Tuning a nanobody against HPr

The target is the phosphocarrier protein HPr from Actinomycetes.

Target sequence: MFSKTVKVGSSVGLHARPAAKVAQAAADFAEPVTIRSEKGEPVDASSVMMLMTLAAGQGDTLIVESENEAAVRAVSYVLGKDLDI

Starting nanobody, numbered sequentially along the chain rather than by an antibody scheme: QVKLQESGGGLVQPGESLTLSCAVSVRGFGNYFFGWYRQAPGKQREMVASIIGDGITFYLDSVKGRFTVSRDNTKNTVKLQMNSLKPEDTAIYYCNALYAEGTELYEYWGQGTQVTVSS

All structures and binding effects here are computed, and none has been tested by experiment.

1. The first candidate changes the nanobody at CDR1 and CDR2, with F33W and F58L. The starting design has no reliable docked position, so neither phenylalanine has known contacts. Predicted binding stays about the same. The candidate also fails to settle on HPr, leaving no contacts to interpret, and both changes are dropped.

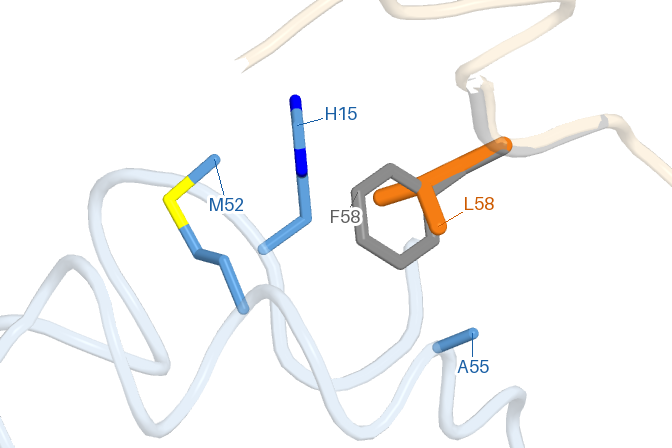
F58L near HPr's His15, Met52 and Ala55, with the old binder laid onto the new pose, the old side chain gray, the new one orange and target residues blue. These views use one predicted model apiece and draw its polar contacts as dashes; only those that persist from model to model count as bonds in the text.

2. L105P puts proline in CDR3, replacing a leucine whose partners cannot yet be assigned. The change is predicted to weaken binding. Proline restricts the backbone and may distort the loop, but with the placement still uncertain, that is a guess. Leu105 stays.

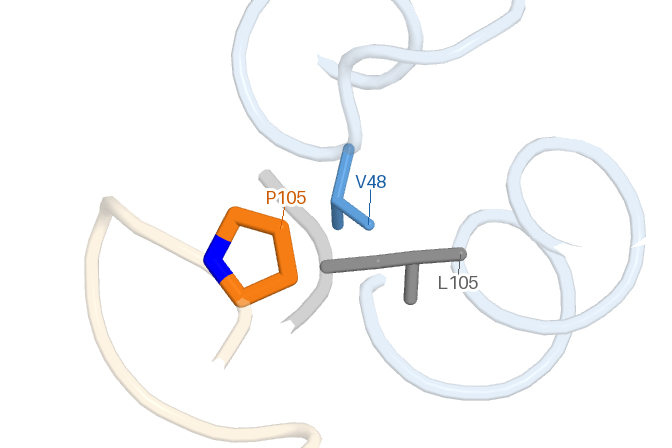
L105P near HPr's Val48, with the old binder laid onto the new pose.

3. F33T shrinks a CDR1 side chain, while T103P stiffens CDR3. Neither old residue has dependable contacts. Together they are predicted to strengthen binding, making this the best design so far. The nanobody now docks convincingly: Pro103 rests against Ala23, Gln24 and Ala27 on an HPr helix, and Thr33 grazes the target's Met49 and Met52. Proline may hold the loop against that helix, and threonine may relieve crowding, but their contributions cannot be separated.

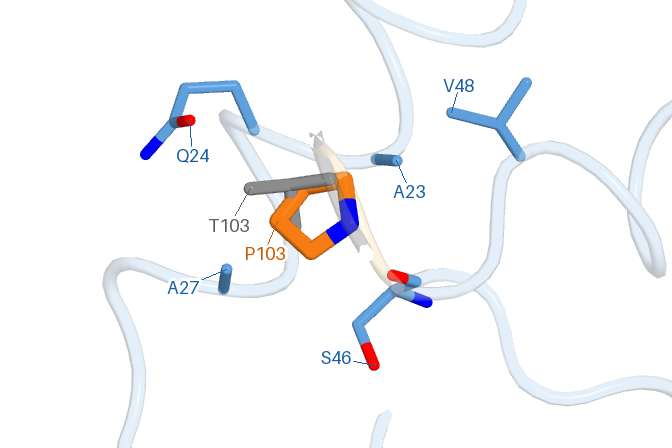
T103P beside HPr's Ala23, Gln24, Ala27, Ser46 and Val48.

4. F58Y adds a hydroxyl to the CDR2 ring that lies against HPr's Gly13, Leu14, His15 and Ala55. This is predicted to strengthen binding, and it carries forward. Tyr58 packs in much the same place and hydrogen-bonds to the backbone of the target's Leu14 and Met52. Elsewhere, the nanobody's Ser50 gains packing and a hydrogen bond with His15, while Leu105 loses touch with Val48. Tyrosine probably suits this spot because it keeps the ring while satisfying backbone polar groups.

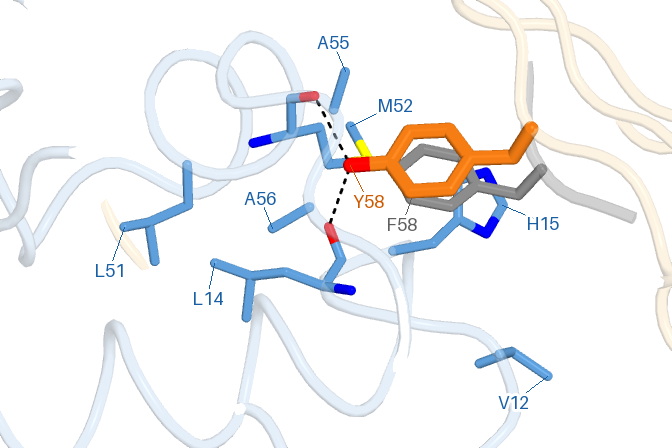
F58Y among HPr's Val12, Leu14, His15, Leu51, Met52, Ala55 and Ala56.

5. D54T removes a CDR2 charge that has no steady partner, and L98A trims a CDR3 leucine that presses on HPr's Ala16. The pair is predicted to strengthen binding greatly and gives the new best design so far. Thr54 has no steady partner either, and Ala98 only brushes Ala16. The gains appear elsewhere: the nanobody's Thr33, Tyr37 and Ile52 now pack against the target's Met52, Arg17 and Thr53, respectively, although Ser50 loses its hydrogen bond and packing with His15. Less bulk at position 98 may let the surfaces settle together, but losing the charge could also matter.

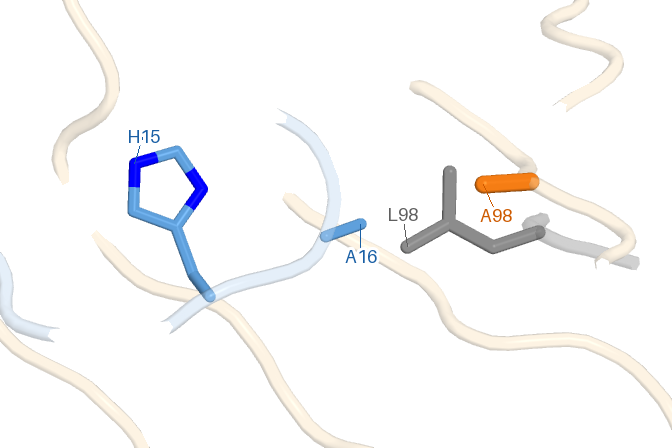
L98A next to HPr's His15 and Ala16.

6. N31L swaps a polar CDR1 residue, which makes no lasting contact with HPr, for a hydrophobic one. Predicted binding hardly moves. Leu31 just reaches the target's Met49, probably burying too little surface to help, so Asn31 remains.

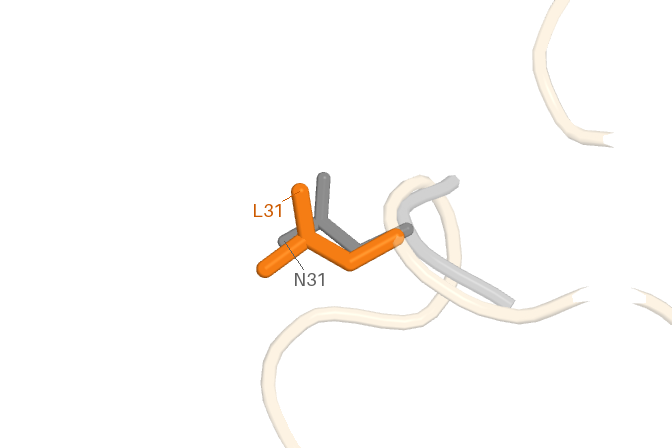
N31L, with no target residue close enough to draw.

7. Y106W enlarges a CDR3 aromatic that has no consistent contact with the target. The modeled effect is negligible. Tryptophan finds no partner either, which likely explains why its extra surface adds nothing. Tyr106 is retained.

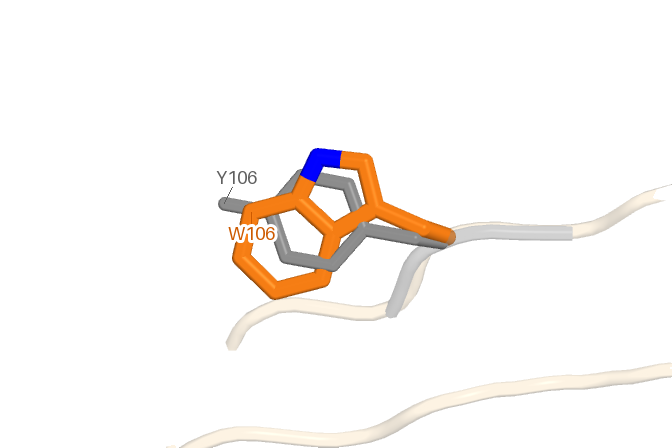
Y106W, with no target residue within drawing range.

8. This candidate combines Y58T and L105M. Tyr58 packs against HPr's Gly13, Leu14, His15 and Ala55, and by now hydrogen-bonds to the backbone of Leu14, Met52 and Ala55. Leu105 lies across the target's Ala16, Arg17 and Ala20. The pair is predicted to weaken binding sharply and is discarded. No reliable docking remains. Threonine seems too short to replace tyrosine's ring and hydroxyl, though the more flexible methionine may share the blame.

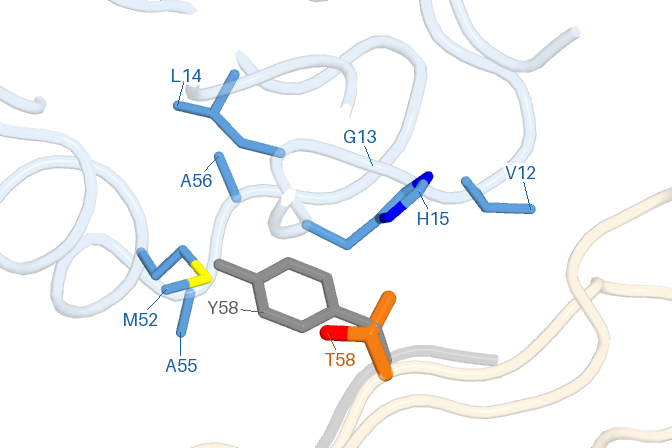
Y58T near HPr's Val12, Gly13, Leu14, His15, Met52, Ala55 and Ala56.

9. Y99F removes the hydroxyl from a CDR3 tyrosine with no steady hold on HPr. Binding is predicted to be essentially unchanged, and the change is not kept. Phe99 also stays clear of the target, so this hydroxyl apparently has no job at the interface.

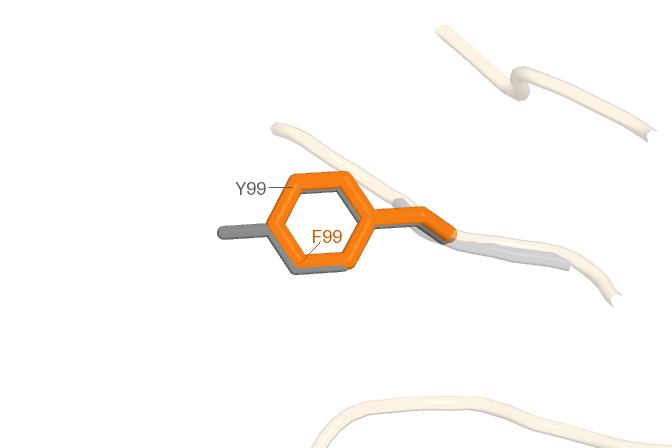
Y99F, with no target residue near enough to show.

10. Y99F returns alongside G30S in CDR1. Neither original residue consistently touches the target. Again the prediction shows little difference, and the best design so far stands. Ser30 and Phe99 make no lasting contacts, and since Y99F alone is neutral, the serine looks neutral too.

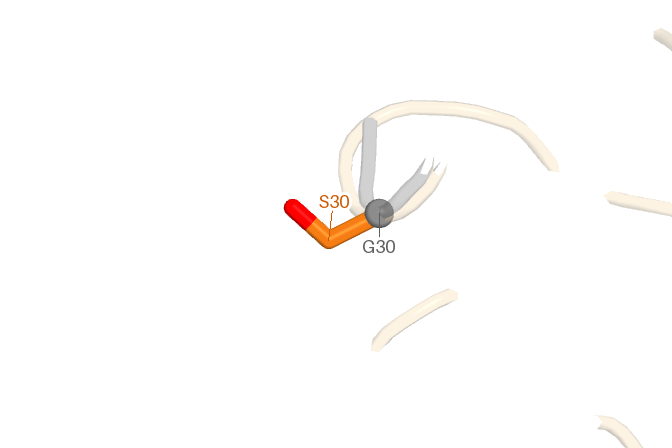
G30S, with no target residue close enough to appear.

11. S50V and I52Q both alter CDR2. Ser50 now only skims HPr's His15, while the nanobody's Ile52 packs against the target's Met52 and Thr53. The candidate is predicted to weaken binding substantially and is set aside. Val50 packs on His15, but Gln52 keeps only Met52. The nanobody also loses Thr33's contact with Met52, Ile56's with Thr53 and Trp109's with Arg17. A polar glutamine may fit this largely hydrophobic patch poorly, or valine may push the surfaces apart.

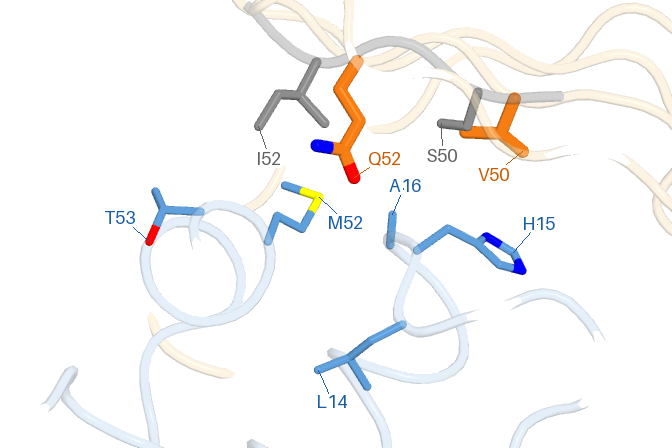
I52Q and S50V facing HPr's Leu14, His15, Ala16, Met52 and Thr53.

12. N31L and Y99F now come together, replacing residues without stable target contacts. Predicted binding holds roughly level, so neither is adopted. As before, Leu31 grazes HPr's Met49 and Phe99 finds no partner. Both seem too peripheral to matter, even in combination.

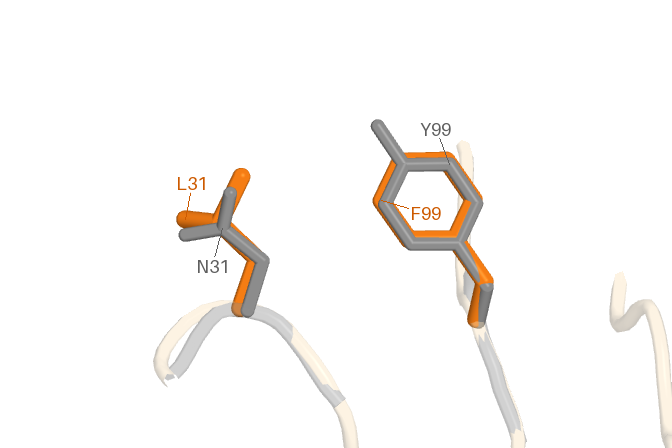
N31L and Y99F, with no target residue close enough to draw.

13. I52F enlarges the nanobody residue that covers HPr's Met52 and Thr53. With it, G102R replaces a CDR3 glycine whose backbone hydrogen-bonds to that of the target's Val48. Together they are predicted to weaken binding severely, and both are dropped. The model can no longer place the nanobody with confidence. Either the ring could crowd the patch around Met52, or arginine could obstruct the close approach that glycine allows.

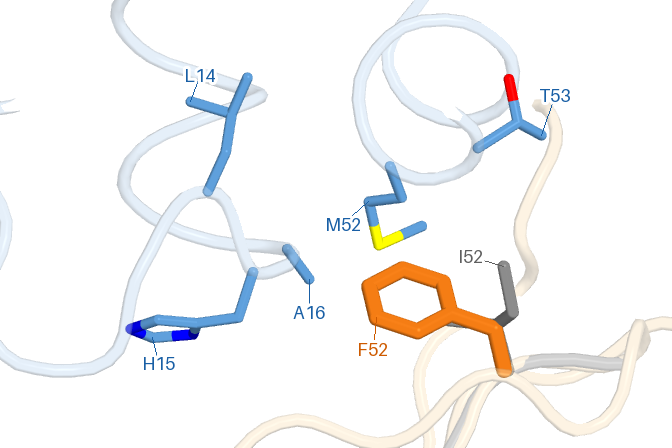
I52F near HPr's Leu14, His15, Ala16, Met52 and Thr53, with the variant laid onto the earlier design's pose.

14. Y58N alone replaces the tyrosine that packs along HPr's Gly13 to His15 loop and bonds to the backbone of Leu14, Met52 and Ala55. It is predicted to weaken binding by a wide margin. Asn58 makes only glancing contact with the target's Val12, Gly13, Leu14, His15 and Ala56, and the hydrogen bonds disappear. Polarity evidently is not enough without the ring's bulk and reach. Tyr58 stays.

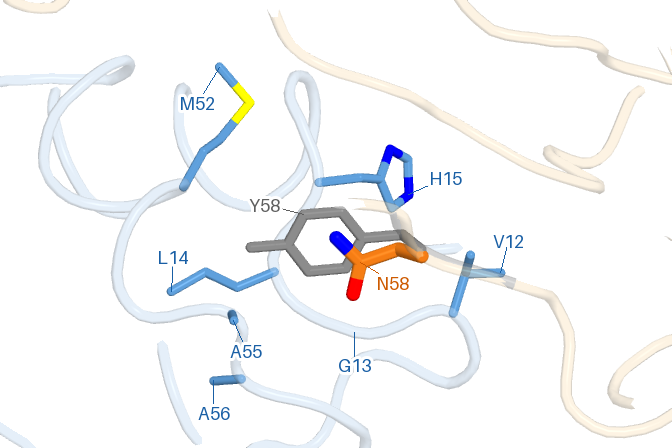
Y58N near HPr's Val12, Gly13, Leu14, His15, Met52, Ala55 and Ala56.

15. I56L reshapes a CDR2 side chain resting on HPr's Thr53 and Ala55, while G102I replaces the glycine bonded to the target's Val48. This combination is predicted to weaken binding markedly and is not kept. The docking becomes uncertain. Both bulky replacements for Gly102 coincide with large losses, suggesting little room there, but each comes with another change, so the case is unproven.

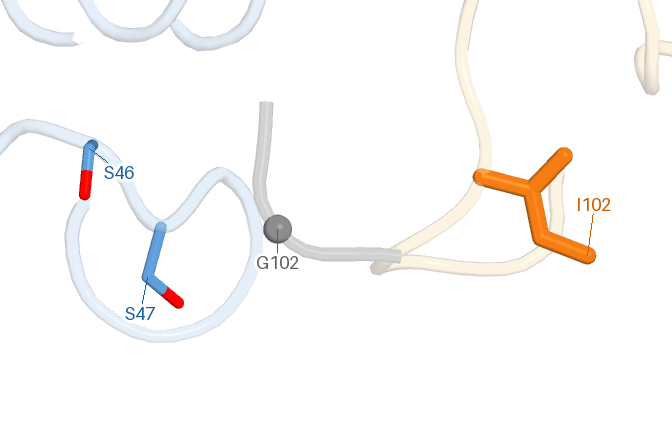
G102I near HPr's Ser46 and Ser47, with the variant laid onto the earlier design's pose.

16. T33V and P103V introduce valines in CDR1 and CDR3. Thr33 sits against HPr's Met52, and Pro103 against Ala23, Gln24 and Ala27. The pair is predicted to weaken binding and is left out. Val33 adds contact with the target's Met49, but Val103 touches Ala23 and Ser46 while giving up Gln24 and Ala27. The nanobody's Ile52 also loses Thr53. Proline's fit and rigidity may be missed, although Val33 could contribute to the loss.

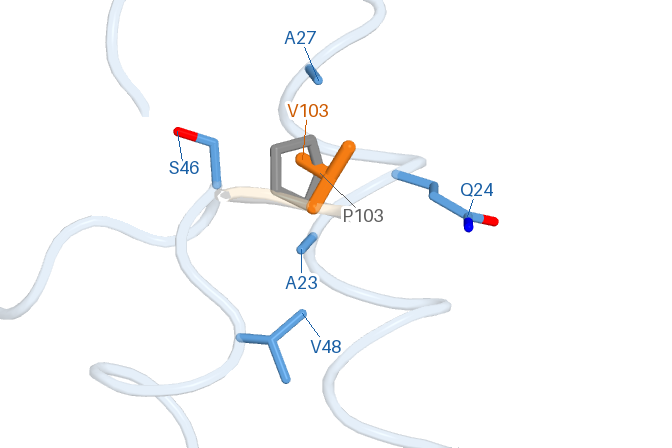
P103V beside HPr's Ala23, Gln24, Ala27, Ser46 and Val48.

The best design overall is candidate 5, carrying F33T, D54T, F58Y, L98A and T103P. It docks with confidence and is predicted to bind far more strongly than the start.

Final sequence: QVKLQESGGGLVQPGESLTLSCAVSVRGFGNYTFGWYRQAPGKQREMVASIIGTGITYYLDSVKGRFTVSRDNTKNTVKLQMNSLKPEDTAIYYCNAAYAEGPELYEYWGQGTQVTVSS

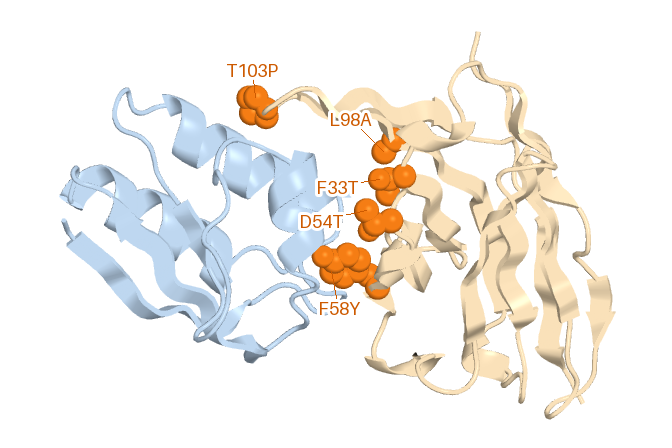
The final complex, with HPr pale blue, the nanobody pale orange and side chains that differ from the start as orange spheres.

Against HPr, the predictions most clearly favor tyrosine at nanobody position 58, where the ring packs against the target's Gly13 to His15 loop and the hydroxyl can reach backbone groups. Around it, they favor compact hydrophobic contacts: Ile52, Ile56 and Thr33 cover the target's Met52, Thr53 and Ala55, while framework Met47 and Leu60 meet Val12.

In CDR3, the favored arrangement has Ala100 and Gly102 close to HPr's Val48, Pro103 against the helix at Ala23 to Ala27, and Leu105 across Ala16 to Ala20. Glu107 forms a salt bridge with the target's Arg17, which framework Tyr37 and Trp109 also pack against, though these roles are not probed directly. Alanine at 98 and threonine at 54 are favored as a pair.

The predictions argue against short polar residues at nanobody position 58. More tentatively, because the changes come in pairs, they discourage bulk at 102 and replacing Ile52 or Pro103. The changes tried at 30, 31, 99 and 106 offer no predicted gain.